# Shaping a minibinder for a DUF4304 domain-containing protein

An arginine stands out at this site, projecting from a helix beside a patch of leucine, isoleucine and phenylalanine side chains and offering both a charged tip and a long stem to pack against. It belongs to the target, a DUF4304 domain-containing protein from Bacteroidota. All structures and binding outcomes here are computer predictions, not measurements.

Target sequence: MKEKFNQLIAEVVKPLLKENGFTKKGMNFYKRYADLVFLLNVQNSHGNSSEQTKFYINCGIHSTVIDKVIGRSELVEPKEYECYFKDRISSLINAVDDGYLITKDTDLETLSLTLHQDLKAVLLQYNNINRTSDLTDLMINKNGLNNYQELFEYLLLTNNQADAKRFVKNLHDTFGQQRRWTIFEDNLSELLRKNKRKETIADLLR

Starting 80-residue minibinder: MKKEEIRELAEKILEKILIEKDPDKMFGDIVQFFRNGLKGDYGEDEKLIEAYKDKMTKETIEKVDEALIDLYIEYKKRKK

Predicted structure:
Amino acid sequence: MKEKFNQLIAEVVKPLLKENGFTKKGMNFYKRYADLVFLLNVQNSHGNSSEQTKFYINCGIHSTVIDKVIGRSELVEPKEYECYFKDRISSLINAVDDGYLITKDTDLETLSLTLHQDLKAVLLQYNNINRTSDLTDLMINKNGLNNYQELFEYLLLTNNQADAKRFVKNLHDTFGQQRRWTIFEDNLSELLRKNKRKETIADLLR
Amino acid sequence: MKKEEIRELAEKILEKILIEKDPDKMFGDIVQFFRNGLKGDYGEDEKLIEAYKDKMTKETIEKVDEALIDLYIEYKKRKK
């Protein structure tokens, strides 16, 4: 199964991504555009064997402008978990299955076509992201929870009150009736205090 | 699932979050697990839930989420 996996990478993933301006480093494929870094990461499952290989495609979008504004080192080759937006390919393109399974019975031609189509769908979505504000809009719309504090602080530091309100309203619409809301409110309020803001979370919800 | 099994699963998930990820992002990771779980998307967590996959109903996922929130609150108290 390792040979079939290597064939998919060499014949489908690498040529398509190279044609679209990505540079491969290990299982990470990077493309820089202005202040943005686009990532596609191929991740092998821990349960792989000589009889079965499963892998995932992780999608990431990073901004060195967000890094700079919130006081972090600028990452030009972020790992998947370091990207401000991240999602599995299946979730990003609304696929039925998560991951790609290779067995002795796998029709490699069919899997190659599926993988190619899925990657093209991701690349079309990446083409809609041309600046950091497109990235933060995506994060607000997807409720990017892993980086909600970084997003909120970025919006505060760039004085984007409209988007800060929209983000807080989206979080409250989703979680406002749960006991976890007090945790969100506390953490976001700390960012308001850290950045010497006079408004409260309640003010942003008005 | 039994209450004891729900707590045990939540503890394993939290331990994975602490070992392999940034502790400062732990709350966001817990919430993301809940939202992904409601969609049936466990990713690398599939191994942790494999023994229970036929029992991972919406109600079970909500109970695991409640247990994760409890564990997070306990963790934060110990760090103060």

Each mutant is made from the working design, meaning the best binder so far. Mutations are always in the binder.

## 1. What does Val31Leu + Leu48Ile + Thr60Asn do?

Result: The mutant is predicted to bind worse and is set aside. Val31, on binder helix 2, nestles among the target's Leu145, Phe175, Arg180 and Phe184, while the other positions make no lasting contact. A longer leucine may fit poorly in this arrangement, but the mutant cannot be placed reliably and no mutation is isolated.

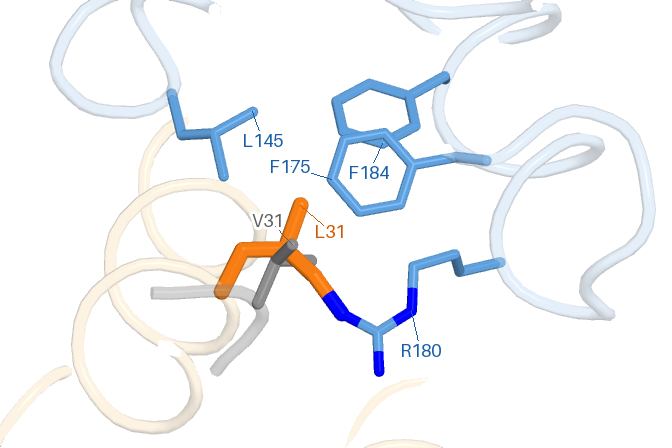
Val31Leu, with the old side chain gray, the new one orange, and target residues Leu145, Phe175, Arg180 and Phe184 blue. Here and below, any dashes link polar atoms that lie close in one sampled model; only those that persist from model to model count as bonds in the text.

## 2. How does Lys25Leu + Tyr52Lys + Ile69Val fare?

Result: It is predicted to bind far worse, with no dependable docking. Binder Lys25 hydrogen-bonds to target Asn147 and forms a salt bridge with Glu150, neither of which leucine can do. On binder helix 4, Ile69 rests against target Arg179 and Arg180, whereas Tyr52 on helix 3 has no regular partner.

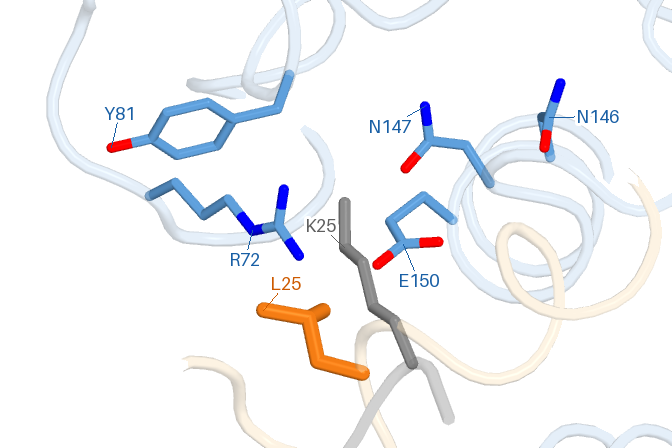
Lys25Leu near target Asn146, Asn147 and Glu150.

## 3. What about Ile69Val alone?

Result: This mutant, too, is predicted to bind far worse, and its placement is uncertain. Valine is just a methyl group shorter than isoleucine, which suggests that the starting design relies on that reach toward the stems of target Arg179 and Arg180.

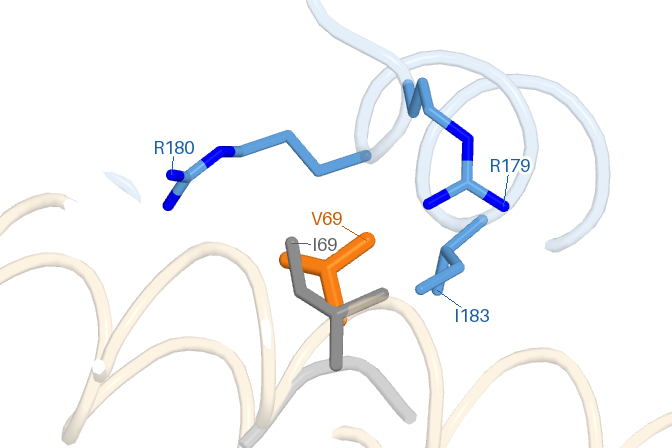
Ile69Val beside target Arg179, Arg180 and Ile183.

## 4. What follows from Lys25Ile + Gly28Lys + Asp41Thr?

Result: Predicted binding is worse, and no clear complex emerges. Isoleucine cannot keep the lysine's polar bonds to target Asn147 and Glu150, and a long side chain arrives where binder Gly28 grazes target Leu145 and Asn146. Threonine removes a negative charge near target Asp98, but any relief from repulsion appears outweighed.

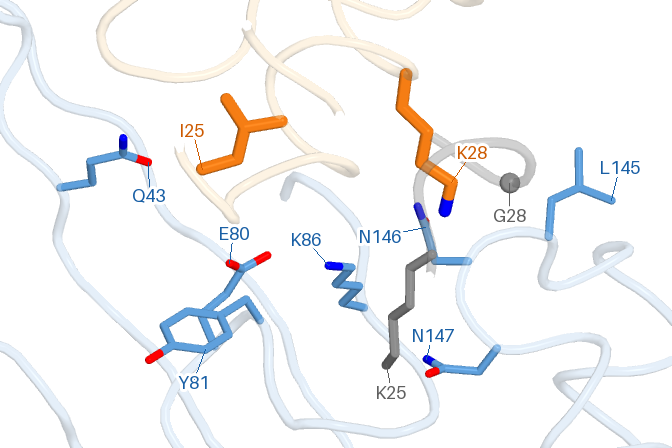
Lys25Ile + Gly28Lys overlaid on the earlier pose, with target Leu145, Asn146 and Asn147.

## 5. How does Phe27Leu + Lys47Ser + Asp65Tyr compare?

Result: The combination is predicted to bind far worse. Binder Phe27 lies against target Tyr148, Arg180, Ile183 and Phe184, binder Lys47 against target His46, and binder Asp65 pairs with the charge of target Arg180. Losing the ring or the salt bridge could each be costly, though there is no trustworthy mutant structure to consult.

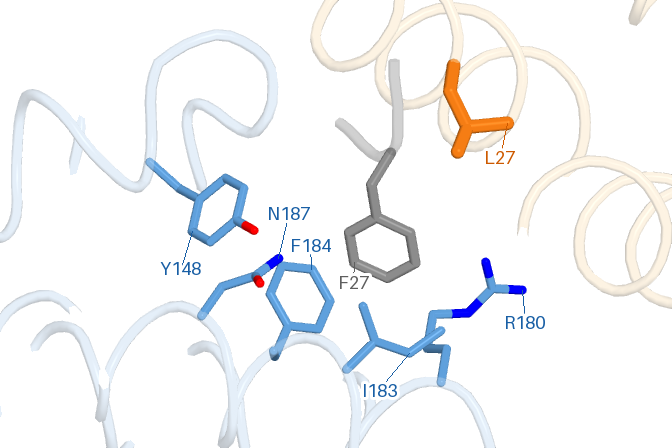
Phe27Leu overlaid on the earlier pose, among target Tyr148, Arg180, Ile183 and Phe184.

## 6. What happens with Phe27Asp + Gln32Asp + Lys47Leu?

Result: Far worse binding is predicted, without a settled orientation. Aspartate at binder position 27 would face target Ile183 and Phe184, which offer a charge nothing in exchange for its surrounding water. The changes at binder Gln32, near target Leu145 and Asn146, and at binder Lys47 may also contribute.

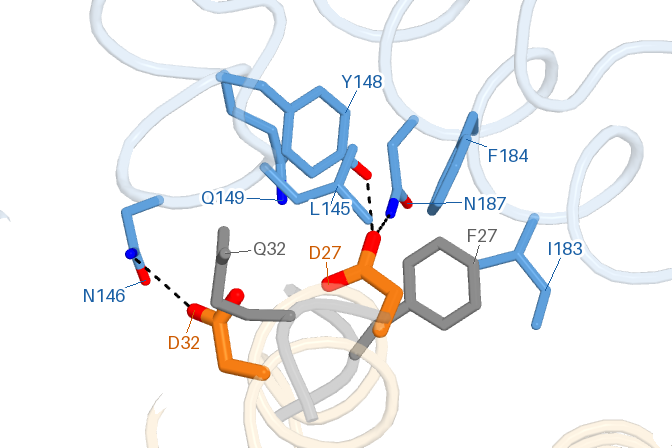
Phe27Asp + Gln32Asp with target Leu145, Asn146, Ile183 and Phe184.

## 7. What is the effect of Gln32Leu + Glu66Asn + Ile69Trp?

Result: The mutant is predicted to bind far worse and finds no convincing fit. Tryptophan may be too bulky for the isoleucine's place against target Arg179 and Arg180. Binder Glu66 makes a backbone hydrogen bond with target Arg179, so the effect of replacing its side chain is harder to judge.

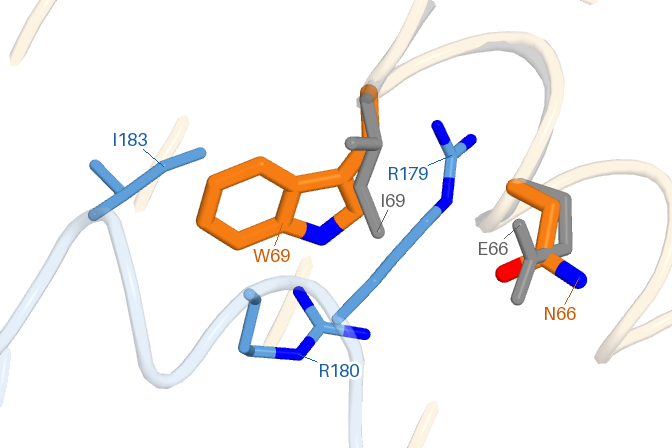
Ile69Trp + Glu66Asn overlaid on the earlier pose, beside target Arg179, Arg180 and Ile183.

## 8. Where does Phe27Val + Gly43Ile + Glu66Tyr lead?

Result: It leads to far worse predicted binding and an unresolved complex. Valine keeps binder position 27 hydrophobic but probably cannot span the surface the ring covers. Replacing binder Gly43, which skims target Tyr56, Arg88 and Asp98, may also restrict its loop.

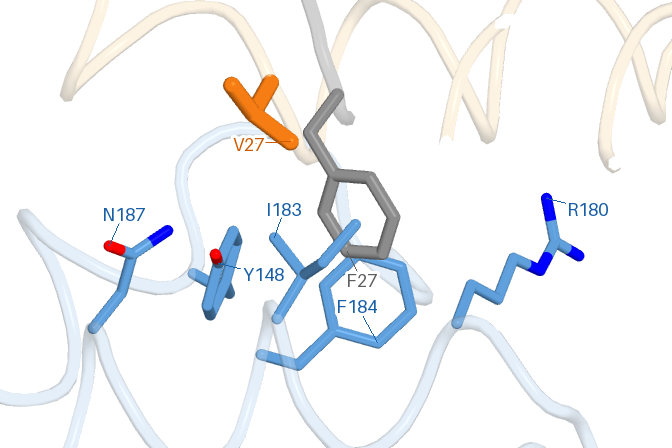
Phe27Val facing target Tyr148, Arg180, Ile183 and Phe184.

## 9. What comes of Gly28Met + Asp70Ser + Tyr72Ser?

Result: This set is predicted to bind far worse, so the start remains the working design. Small, neutral serines can replace neither binder Asp70's salt bridge to target Arg179 nor binder Tyr72's packing against target Ile183. Methionine might also crowd target Leu145, although the mutant's position is too uncertain to tell.

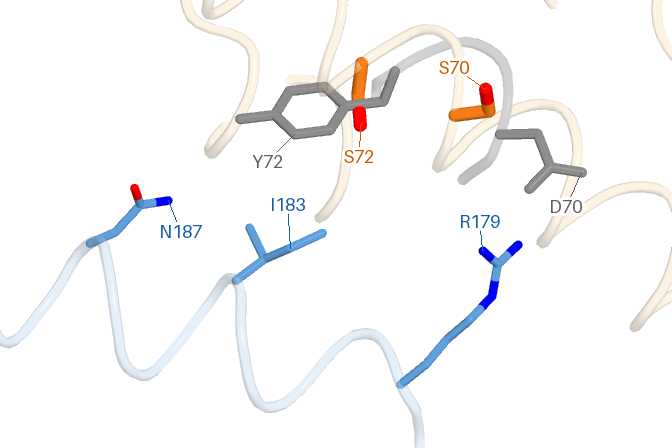
Tyr72Ser + Asp70Ser overlaid on the earlier pose, with target Arg179, Ile183 and Asn187.

## 10. How does Arg35Thr + Glu44Thr + Lys47Thr fare?

Result: It is predicted to bind better and becomes the working design. Where lysine leaned on target His46, binder Thr47 makes a backbone hydrogen bond to it, and also packs against and hydrogen-bonds to target Gln43. Binder Thr44 gives up the glutamate's bond to that glutamine, while Thr35 still touches target Leu145.

Elsewhere, binder Ile19, Phe34 and Ile73 gain contact with target Tyr81, Arg180 and Ile183, respectively. Shorter side chains may let the helices settle closer, but the credit belongs to the set.

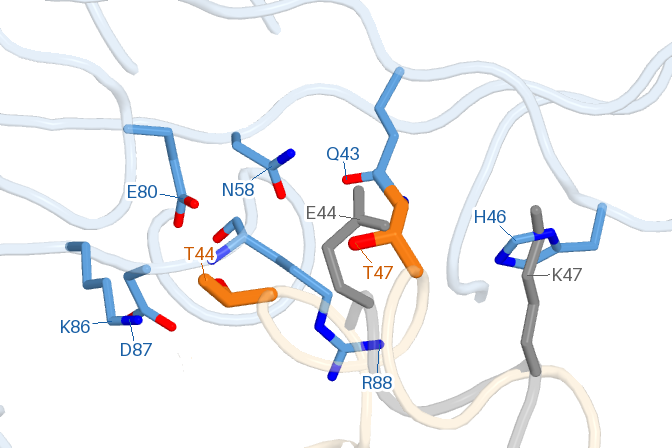
Glu44Thr + Lys47Thr near target Gln43, His46 and Arg88, with the old binder overlaid on the new pose.

## 11. What does Gly43Leu do?

Result: Predicted binding is better, and the mutation is carried forward. Glycine brushes target Arg88 and leucine has no stable partner, so local contacts do not explain the gain.

The binder shifts, perhaps because its loop changes shape. Its Asp24 now hydrogen-bonds to target Asn187, and its Gln32 and Thr35 meet target Gly144 and Phe175. In exchange, it loses packing on target Tyr81 and Tyr148 and a bond to the Asn146 backbone.

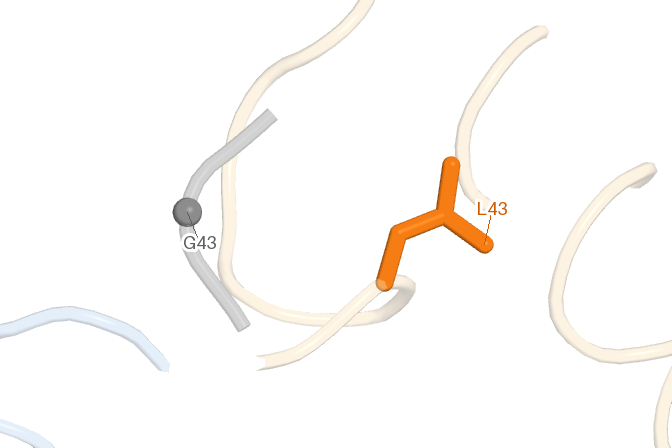
Gly43Leu, with the old binder overlaid on the new pose and no target residue near enough to draw.

## 12. What about Gly28Phe + Asp41Trp + Asp65Tyr?

Result: The mutant is predicted to bind far worse, with no credible docked structure. In the working design, Asp41 and Asp65 form salt bridges with target Arg88 and Arg180, which neutral aromatic rings cannot retain. Phenylalanine may also lack room where glycine sits beside target Leu145 and Phe184.

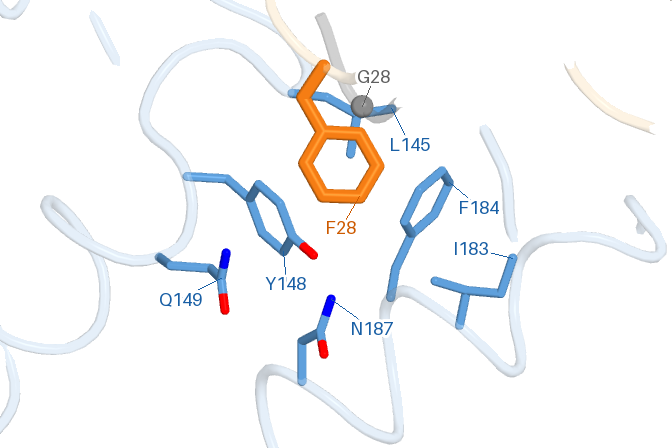
Gly28Phe near target Leu145, Tyr148 and Phe184.

## 13. What happens with Thr35Arg?

Result: With arginine restored, the design is predicted to bind worse, so threonine stays. Both residues lie against target Phe175. Binder Lys39 gains contact with target Asp98, but binder Glu66 loses a salt bridge to target Arg179, so the cost may arise away from the mutation.

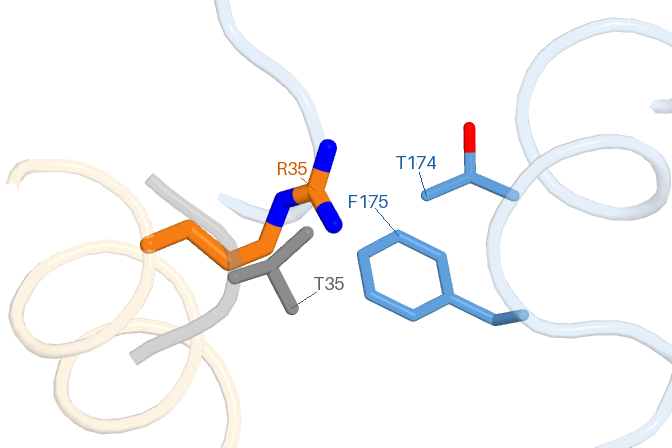
Thr35Arg beside target Thr174 and Phe175.

## 14. How does Val31Glu + Lys39Leu + Thr47His compare?

Result: It is predicted to bind far worse and cannot be positioned with confidence. A likely cause is glutamate's charge among target Leu145, Phe175 and Phe184, even with Arg180 nearby. Binder Thr47, which touches target His46, changes too, as does binder Lys39, which has no consistent contact.

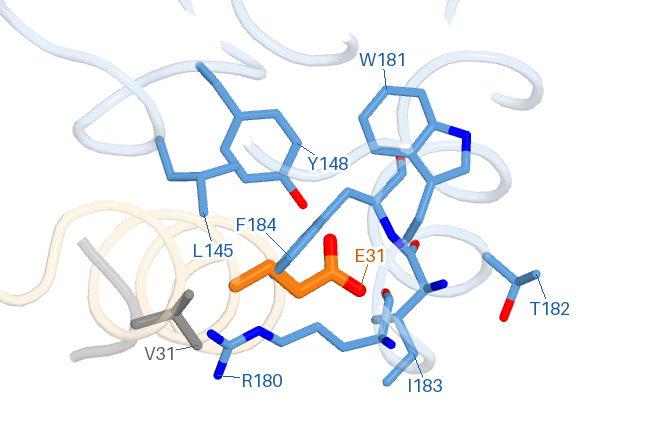
Val31Glu overlaid on the earlier pose, among target Leu145, Arg180 and Phe184.

## 15. What does Ile69Val do in the present working design?

Result: The mutant is predicted to bind worse and is not kept. Valine still reaches target Arg179 and Arg180, and binder Phe27 gains contact with target Ile183. The contacts alone do not explain the decline, though the smaller side chain may pack less snugly.

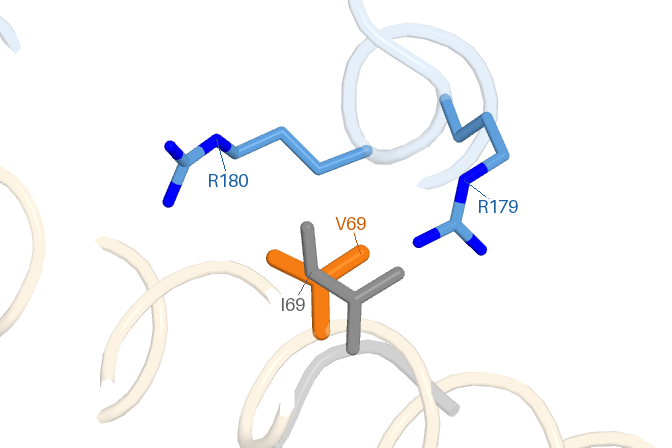
Ile69Val against target Arg179 and Arg180.

## 16. What follows from Val31Leu + Leu43Gly + Ile69Val?

Result: This mutant is predicted to bind better and takes over as the working design. The binder shifts, with its Leu31 keeping target Leu145 and Phe184 but leaving Phe175 and Arg180. Its Val69 retains only target Arg180, and its Gly43 lightly meets target Tyr81.

Binder Phe27 trades target Arg180 and Phe184 for Ile183, which binder Ile73 also reaches. Target Glu150 loses its salt bridge to binder Lys25 and has binder Asp22's like charge nearby. Since Ile69Val alone weakens predicted binding and Leu43Gly undoes an earlier gain, the mutations probably suit the new pose together.

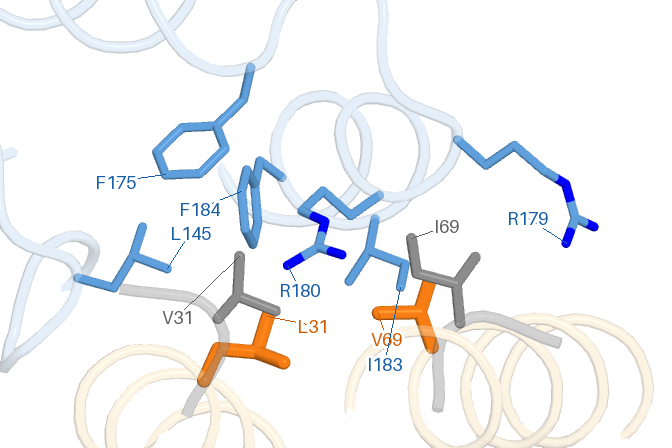
Val31Leu + Ile69Val with target Leu145, Arg180, Ile183 and Phe184.

## 17. What is the effect of Thr35Arg + Asp41Thr + Thr47Lys?

Result: Better binding is predicted, and all three mutations are kept. Binder Thr35 has no firm contact in this pose, whereas the longer arginine reaches target Phe175 and hydrogen-bonds to the Asn143 backbone. Binder Thr41 makes backbone hydrogen bonds with target Glu80 and Lys86, and bonds further to Glu80, where aspartate only came close. A neutral hydroxyl plausibly suits that acidic neighbour better.

Binder position 47 stays unengaged, while binder Gln32 gains packing against target Gly144 and Leu145. No mutation can be singled out as the cause.

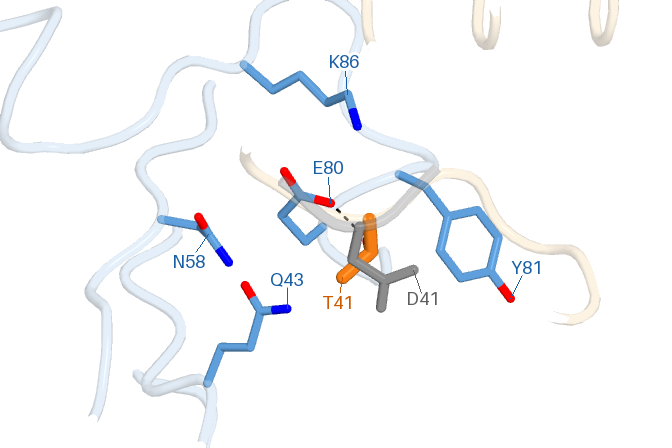
Asp41Thr near target Glu80, Tyr81 and Lys86.

## 18. What comes of Glu46Gln?

Result: The mutant is predicted to bind about as well, and the working design stands. Glu46, on binder helix 3, only grazes target His46, and glutamine makes no lasting contact, so this charge seems to matter little. Small rearrangements elsewhere, including a bond gained at target Asn187 and one lost at Glu80, apparently balance out.

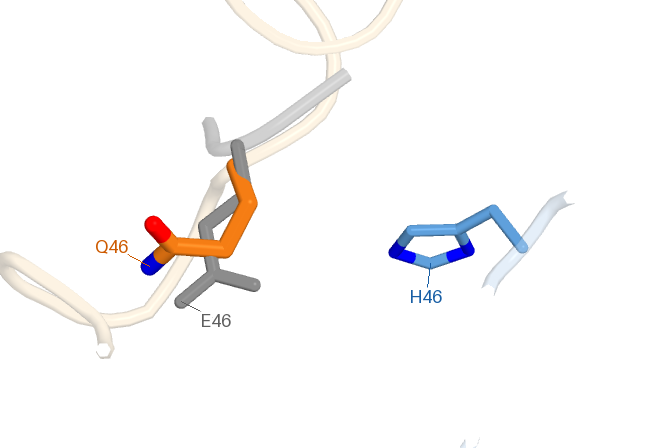
Glu46Gln beside target His46.

## Which design ranks highest?

Mutant 17 is the best overall, with a confidently modelled interface and far better predicted binding than the start. Its net changes are Val31Leu + Asp41Thr + Glu44Thr + Ile69Val.

Final sequence: MKKEEIRELAEKILEKILIEKDPDKMFGDILQFFRNGLKGTYGTDEKLIEAYKDKMTKETIEKVDEALVDLYIEYKKRKK

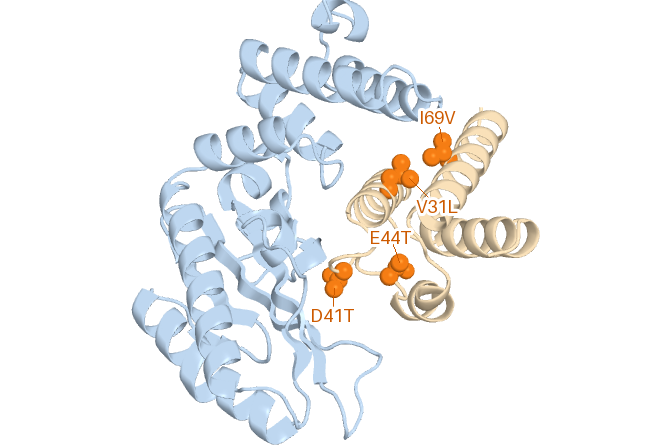
The whole final complex, with the target pale blue, the binder pale orange and side chains that differ from the start as orange spheres.

## What does this target want from a binder?

The predictions favor a hydrophobic centre: binder Phe27, Tyr72 and Ile73 against target Ile183, and an aliphatic residue at binder position 31 against target Leu145 and Phe184. Target Arg180 and Arg179 pair with binder Asp65 and Asp70, with a branched hydrophobic side chain alongside at binder position 69. Isoleucine is preferred there in direct comparisons, and valine succeeds only together with Leu31 and Gly43.

Around the rim, the predictions favor hydrogen bonds, from binder Lys25, Asp29, Gln32 and Arg35 to the target loop spanning Asn143 to Asn147, and from binder Thr41 to target Glu80 and Lys86. The best choices at binder positions 31, 35 and 43 appear to depend on the pose.

Judging from combined mutations, the changes to avoid in the binder are acids at 27 or 31, a smaller residue at 27, bulk at 28 or 69, and loss of the aspartates that pair with target Arg179 and Arg180.